Researcher: The target is an HPt domain-containing protein from Gammaproteobacteria: MNMARLNMSQIDELKDLMEEAFADLVETYISDCEEKITRLRAAIEASDAPLSAEISHSLKGSSANICAEDLSDLFKAIEDQARLDNLSQMPQPFSDVQDEYQRVKGALQNLL

The starting nanobody, numbered sequentially along its chain, is: EVQLVESGGGLVQAGGSLRLSCVASGIDIDELLIAWYRQPPGNERDWVATIVLQHPSYADSVKGRFTVSRDNAKNTLYLQMNSLEPEDTATYYCWDLRRKIWGQGTLVTVSS

Predicted structure:
């Protein structure tokens, strides 16, 4: 089974640089990501395109920082659609985000 | 095309301070996994500091004297260097861990 949810070469370098702070980094990411995913869903349901773009932009950046490139790309897709005011097609992309986030969360927790 | 440009180096007396800047172009800095390295004359490049999701990490030799930070509005990574010692003399580089891209470097010389 190939679970390439994280770039393992990059994540190994990050663990080496962060050492004992790596666990705190992972916990911060998980907490912030879950809070912001909840806020993103609410913004999409409220048809708030500017807020949806802002939240997804933040999640794109933090996911790239934790070496979760596929998840970062999913948030970029939501950001791009929100900036075009295309919120009516968001249920599928948002479902994809939730699925990928759960895989990323599991992968990060296994590295602790 | 991603580029990293360091600046702020120079000659300073021991005990002095300098602030280095690394300006990113071609990508938002909040999407970068970026770090400071330094290369003392005649030696290999050594890691200095990293900041990821507001969690800084430092090499033991610089802890308490150097501070890394980011300014996303200016697309810039900073390294504030205080209480400089002659051993801090080096060319300082910023490094993109994902793309394996170095900046050109900025020379810091600390005189006794």
């Amino acid at each position: 089974m190939n679970m390439a949810r994280l770039n393992m070469s990059q994540i190994d370098e990050l663990k080496d640089l962060m050492e004992e702070a790596f666990a705190d980094l992972v916990e911060t990411y998980i907490s912030d990501c879950e809070e912001k995913i909840t806020r993103l869903r609410a913004a999409i349901e409220a048809s708030d395109a500017p807020l949806s773009a802002e939240i997804s932009h933040s999640l794109k950046g933090s996911s790239a920082n934790i070496c979760a490139e596929d998840l970062s790309d999913l948030f970029k897709a939501i950001e791009d659609q929100a900036r075009l005011d295309n919120l009516s097609q968001m249920p599928q992309p948002f479902s994809d985000v939730q699925d990928e986030y759960q895989r990323v969360k599991g992968a990060l927790q296994n590295l602790l | 095309e991603v580029q990293l440009v360091e600046s702020g180096g120079g000659l300073v007396q021991a005990g002095g301070s300098l602030r280095l800047s690394c300006v990113a172009s071609g990508i938002d800095i909040d999407e970068l996994l970026i770090a400071w390295y330094r290369q003392p004359p005649g030696n290999e490049r050594d890691w200095v500091a990293t900041i990821v999701l507001q969690h800084p990490s430092y090499a033991d030799s610089v802890k308490g004297r150097f501070t890394v930070s980011r300014d996303n509005a200016k697309n810039t990574l900073y390294l504030q260097m205080n209480s400089l010692e002659p051993e801090d003399t080096a060319t300082y580089y910023c490094w993109d861990l994902r793309r394996k891209i170095w900046g050109q470097g900025t020379l810091v010389t600390v005189s006794s």

Modeller: All the structures and binding effects here are computed, not measured.

Researcher: The first design changes L to S at position 53 in CDR2, where leucine nestles against target L25, Y29, S62 and N65. Would it be worth keeping?

Modeller: No, predicted binding declines, and no reliable pose emerges. Small, polar serine probably leaves that partly hydrophobic patch uncovered.

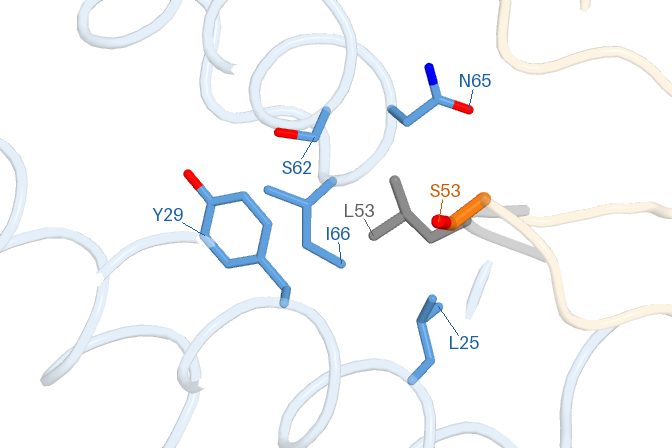
L to S at position 53, laid onto the parent's pose near target L25, Y29, S62 and N65, with the old side chain gray, the new one orange and target residues blue. Dashes in these pictures mark polar contacts in a single prediction; a bond that most other predictions lack is treated as absent in the text.

Researcher: Take L to K at position 53, on that same patch, with L to I at position 97 in CDR3, which grazes target Q10, E13 and L17. Say whether this raises binding.

Modeller: It doesn't; it lowers predicted binding sharply and leaves the pose uncertain. Burying lysine's charge could be costly, though either mutation may be responsible.

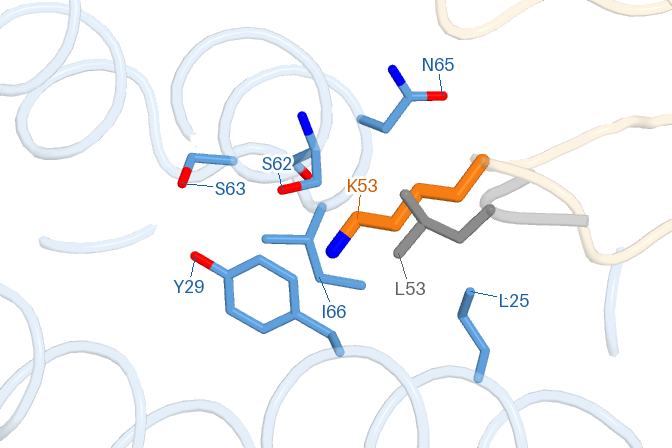
L to K at position 53, laid onto the parent's pose near target L25, Y29, S62 and N65.

Researcher: The backbone of binder D30 in CDR1 hydrogen-bonds to target N65, and V52 touches target L25 and N65. After D to T at position 30 and V to L at position 52, does the binder attach better?

Modeller: No, it is predicted to attach far less well, with no dependable pose. Leucine may crowd position 52, but its effect can't be separated from threonine's.

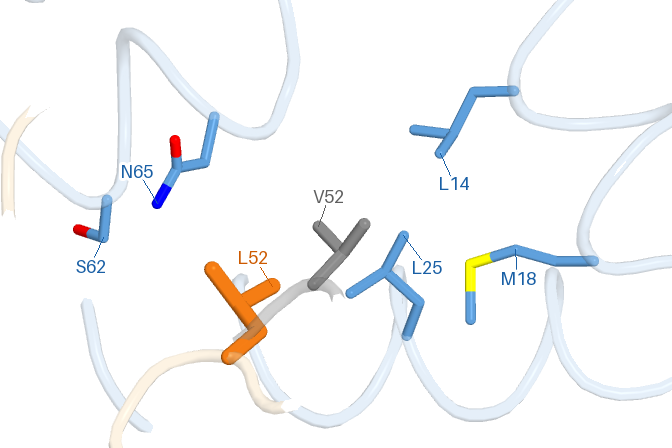
V to L at position 52, near target L14, M18, L25 and N65.

Researcher: Is L to F at position 53, again facing target L25, Y29, S62 and N65, predicted to bind more strongly?

Modeller: No, it appears to bind much more weakly, and its placement is uncertain. The ring is hydrophobic but may not fit with the loop as it stands.

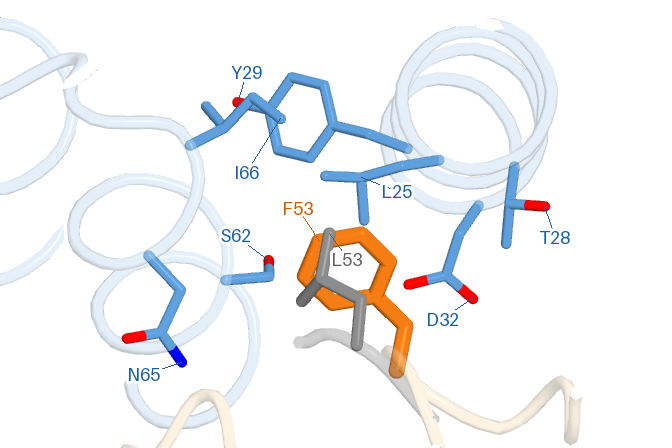
L to F at position 53, near target L25, T28, Y29, D32 and S62.

Researcher: Consider V to A at position 52, beside target L25 and N65, with K to R at position 100, which forms a salt bridge with target E13. Is that an improvement over the parent?

Modeller: Yes, a predicted improvement, and it becomes the parent. A52 touches only L25, and R100 keeps the salt bridge. A smaller residue may let CDR2 settle closer, or arginine may pair better with the glutamate.

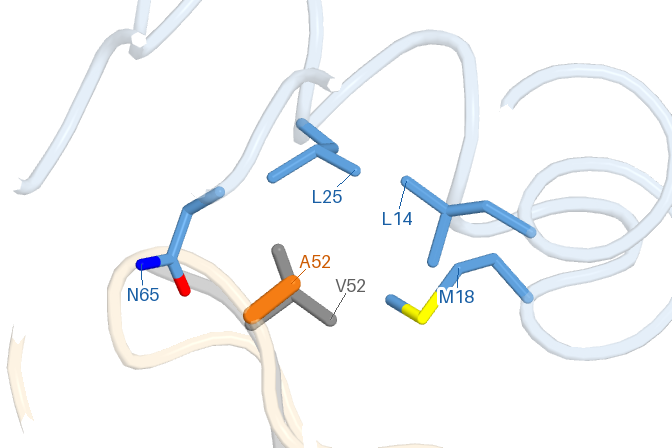
V to A at position 52, near target L14, M18, L25 and N65.

Researcher: Binder L33 touches target L14, while binder S57 lies against M18 and hydrogen-bonds to the L17 backbone. Would L to I at position 33 and S to T at position 57 be worth keeping?

Modeller: Not especially; predicted binding barely changes, so the parent stays. I33 also reaches N65, and T57 repeats serine's contacts. Both mutations largely preserve the chemistry, which may explain the tie.

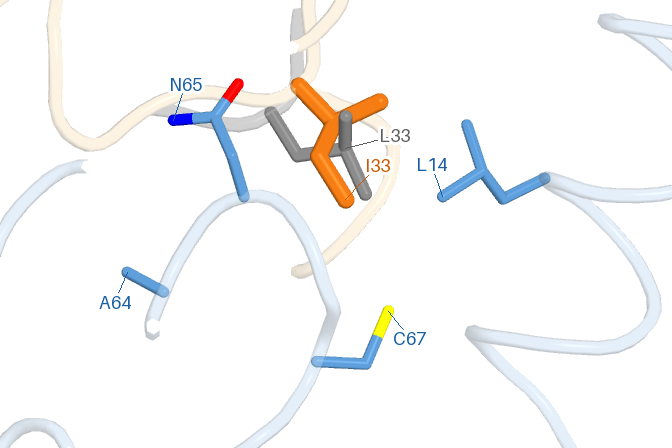
L to I at position 33, near target L14, A64, N65 and C67.

Researcher: With A52 and R100 in place, leucine still meets target L25, Y29, S62 and N65. Say whether L to F at position 53 raises binding now.

Modeller: It doesn't; predicted binding again falls steeply, without a trustworthy pose. Shrinking the neighbor at 52 seems insufficient to accommodate the ring.

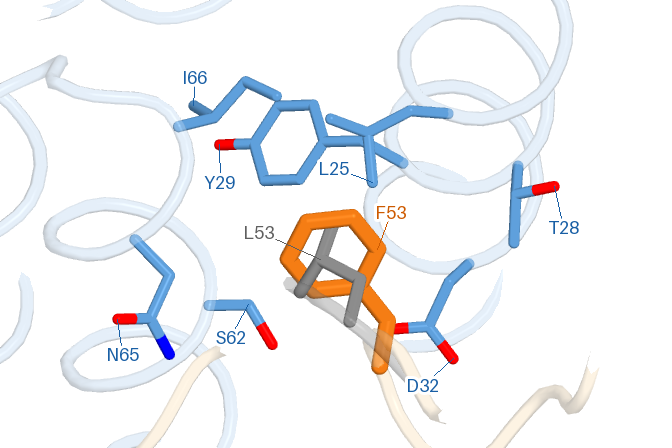
L to F at position 53, near target L25, T28, Y29, D32 and S62.

Researcher: Binder P56 in CDR2 only brushes target M18. After P to S at position 56, does the binder attach better?

Modeller: Yes, it is predicted to attach better, and this is the new parent. Serine also just brushes M18, but binder T50 now contacts M18 and Q54 meets target T28. Removing proline's backbone constraint probably lets the loop sit more snugly.

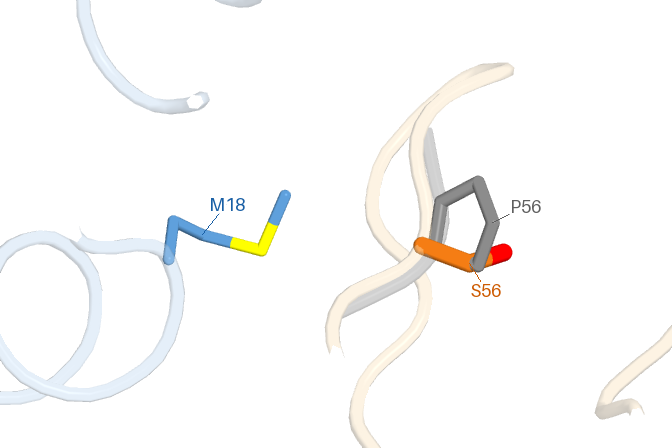
P to S at position 56, near target M18.

Researcher: Next come D to S at position 30, L to N at position 32 and L to Y at position 97. Binder D30 bonds to target N65 through its backbone, L32 skims N65, and L97 touches Q10 and E13. Is this design predicted to bind more strongly?

Modeller: No, it appears far weaker. Y97 bonds to the Q10 backbone and touches E13 and L17, and N32 still skims N65. However, S30 has no stable contact, and binder E31 loses its salt bridge to target K60. Disturbing CDR1 may outweigh the tyrosine's gains.

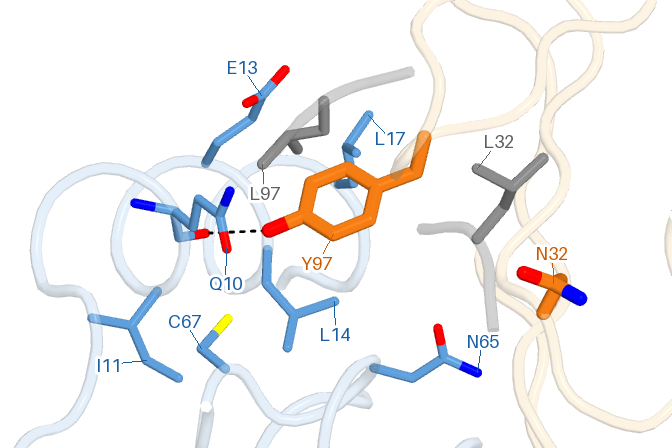
L to Y at position 97 and L to N at position 32, near target Q10, E13, L17 and N65.

Researcher: Binder L33 rests against target L14. R98 contacts Q10 and A64 and forms a salt bridge with target E69. Is L to F at position 33 with R to N at position 98 an improvement?

Modeller: No, it's a large predicted step backward. F33 adds L25 and N65, while N98 bonds to the A64 backbone and touches N65 but leaves Q10 and E69. Binder D30 loses its bond to N65, and E31 its bridge to K60. The ring may displace CDR1, or asparagine may be too short.

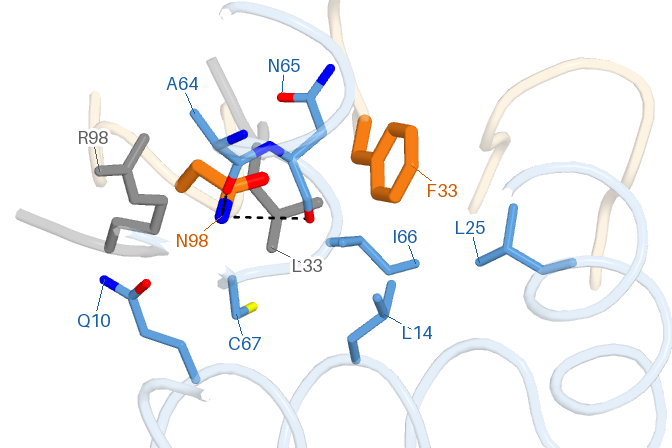
R to N at position 98 and L to F at position 33, near target Q10, L14, L25, A64 and N65.

Researcher: Now combine L to F at position 53, H to V at position 55 and R to Q at position 98. L53 covers its usual patch, H55 touches target D24 and L25 and hydrogen-bonds to T28, and R98 meets Q10, A64 and E69. Would these be worth keeping?

Modeller: Yes, predicted binding improves, and all three carry forward. F53 contacts target T28, Y29, D32 and S62, keeping a backbone bond to N65. V55 lies against M18, D24 and L25. Q98 gives up the salt bridge but holds Q10 and bonds to the A64 backbone.

Phenylalanine fared badly on its own, so context seems to matter. Valine may vacate room near T28 for the ring, though S56 and Q98 are also new since those designs.

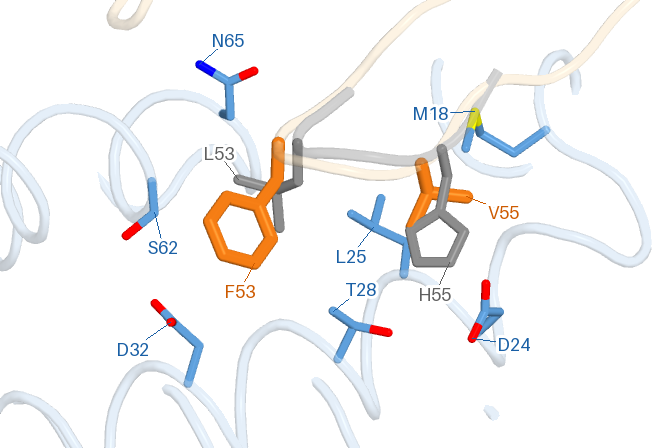
L to F at position 53 and H to V at position 55, near target M18, D24, L25, T28 and D32.

Researcher: Binder S57 touches target M18 and hydrogen-bonds to the backbones of L17 and M18. Say whether S to W at position 57 raises binding.

Modeller: It doesn't; it greatly lowers predicted binding. Tryptophan reaches M18, A21 and L25 but makes neither bond, and binder V55 loses M18 and D24. This spot seems to need a small hydroxyl side chain, consistent with threonine being tolerated earlier.

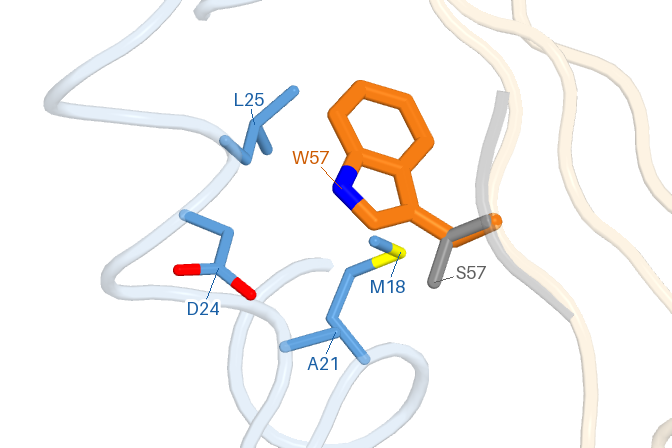
S to W at position 57, with the parent laid onto the new pose, near target M18, A21, D24 and L25.

Researcher: Binder D28 grazes target H57, D30 bonds to H57 and N65, and T50 lightly touches L14 and L17. After D to H at position 28, D to H at position 30 and T to F at position 50, does the binder attach better?

Modeller: No, it is expected to attach much less well. H28 makes no lasting contact, H30 keeps both bonds, and F50 presses against L14, L17 and M18. Binder A52 loses L14, so the ring may be wedging CDR2 away, though removing two negative charges could also hurt.

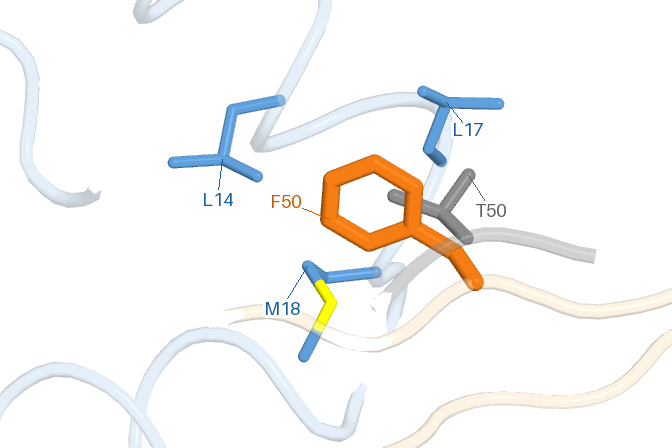
T to F at position 50, near target L14, L17 and M18.

Researcher: The backbone of binder L32 now bonds to target N65, and L33 touches L14. Is L to M at position 32 with L to I at position 33 predicted to bind more strongly?

Modeller: Yes, it appears stronger and becomes the parent. M32 only skims N65, but I33 touches both L14 and N65. Binder F53 gains L25 and N65, and W95 reaches E13, suggesting a closer fit overall. I33 also featured in the earlier tie, so it can't take sole credit.

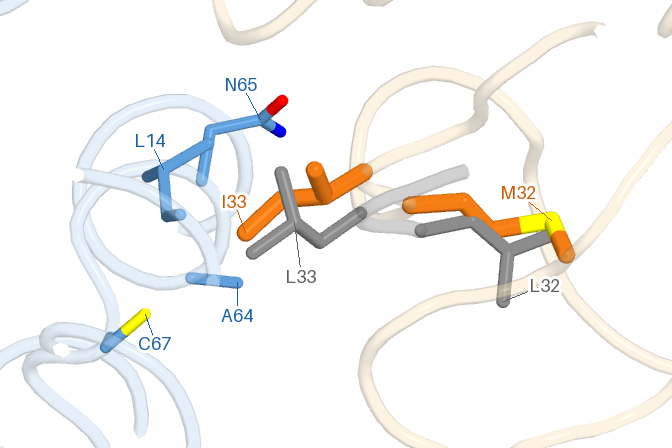
L to I at position 33 and L to M at position 32, near target L14, A64, N65 and C67.

Researcher: Binder Q54 leans on target T28, and Q98 engages Q10 and the A64 backbone. Is Q to G at position 54 with Q to R at position 98 an improvement?

Modeller: No, it's a major predicted setback. R98 regains the E69 salt bridge but drops the A64 bond, and G54 holds no contact. Binder F53 and R70 both lose bonds to N65. Glycine may loosen CDR2, although the mutations aren't tested separately here.

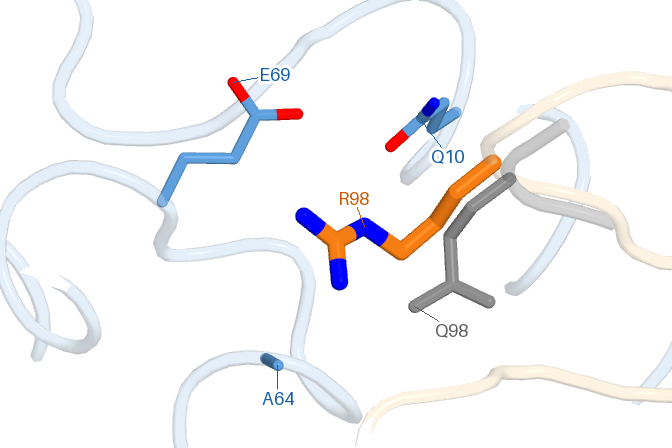
Q to R at position 98, near target Q10, A64 and E69.

Researcher: Binder V55 contacts target M18, D24 and L25, S56 brushes M18 and A21, and L97 touches Q10, E13 and L14. Would V to L at position 55, S to N at position 56 and L to F at position 97 be worth keeping?

Modeller: No, predicted binding declines steeply. L55 keeps the same partners, N56 has none, and F97 adds L17 and C67. Meanwhile binder D30 loses its bond to N65, and E31 its salt bridge to K60. The extra bulk may shift the whole binder.

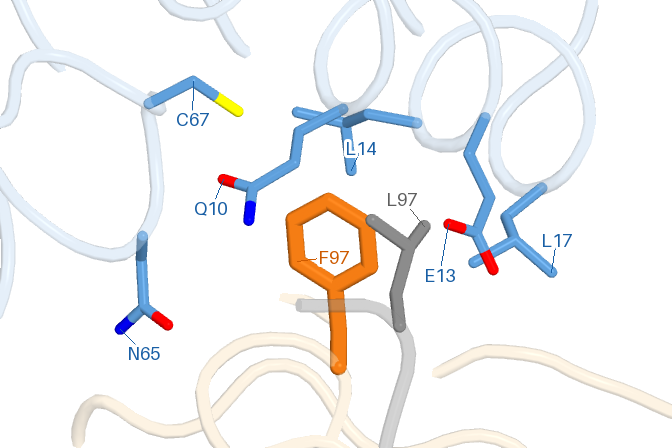
L to F at position 97, near target Q10, E13, L14, L17 and C67.

Researcher: Binder D28 grazes target H57, F53 spans the patch from L25 to N65, and S57 bonds to the M18 backbone. Say whether D to R at position 28, F to L at position 53 and S to T at position 57 raise binding.

Modeller: They don't; predicted binding is far lower. R28 bonds to H57, but L53 misses target T28 and D32, and T57 loses the backbone bond. Binder Q54 also leaves T28. A weaker CDR2 grip is plausible, though no single mutation can be blamed.

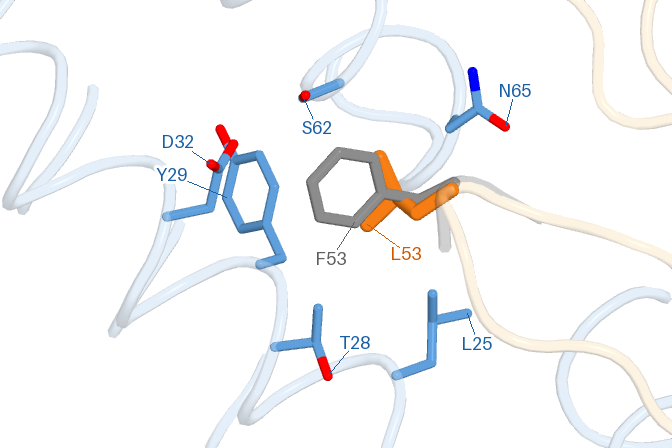
F to L at position 53, near target L25, T28, Y29, D32, S62 and N65.

Researcher: Which design is best overall?

Modeller: The one carrying M32, I33, A52, F53, V55, S56, Q98 and R100. It has a confidently modelled interface and is predicted to bind far better than the start: EVQLVESGGGLVQAGGSLRLSCVASGIDIDEMIIAWYRQPPGNERDWVATIAFQVSSYADSVKGRFTVSRDNAKNTLYLQMNSLEPEDTATYYCWDLQRRIWGQGTLVTVSS

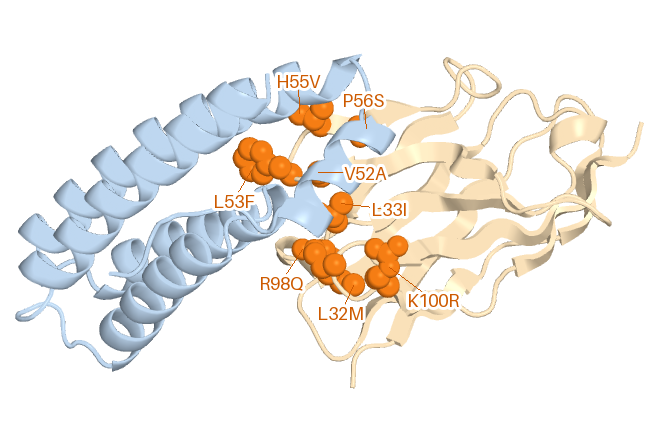
The whole final complex, with the target pale blue, the binder pale orange and side chains that differ from the start as orange spheres.

Researcher: What does this target want from a binder?

Modeller: The predictions favor a close-fitting CDR2 against the target's helices. Binder position 53 needs a hydrophobic side chain over target L25, Y29 and S62, with phenylalanine favored only in a suitable setting, here including V55 and S56. Around it they favor small residues: alanine at 52, valine at 55, serine rather than proline at 56, and serine at 57 to bond with the target backbone.

Aliphatic I33 and L97 cover target L14. Polar anchors surround this core: binder D30 with target H57 and N65, E31 with K60, Q98 with Q10 and A64, and R100 with E13.

The predictions disfavor serine at 53 and tryptophan at 57. Designs with lysine at 53, glycine at 54, or aromatic rings at 33, 50 or 97 also fare badly, though always alongside other mutations. Those rings add local contacts while established ones disappear elsewhere, so the predictions favor preserving the overall fit over adding bulk.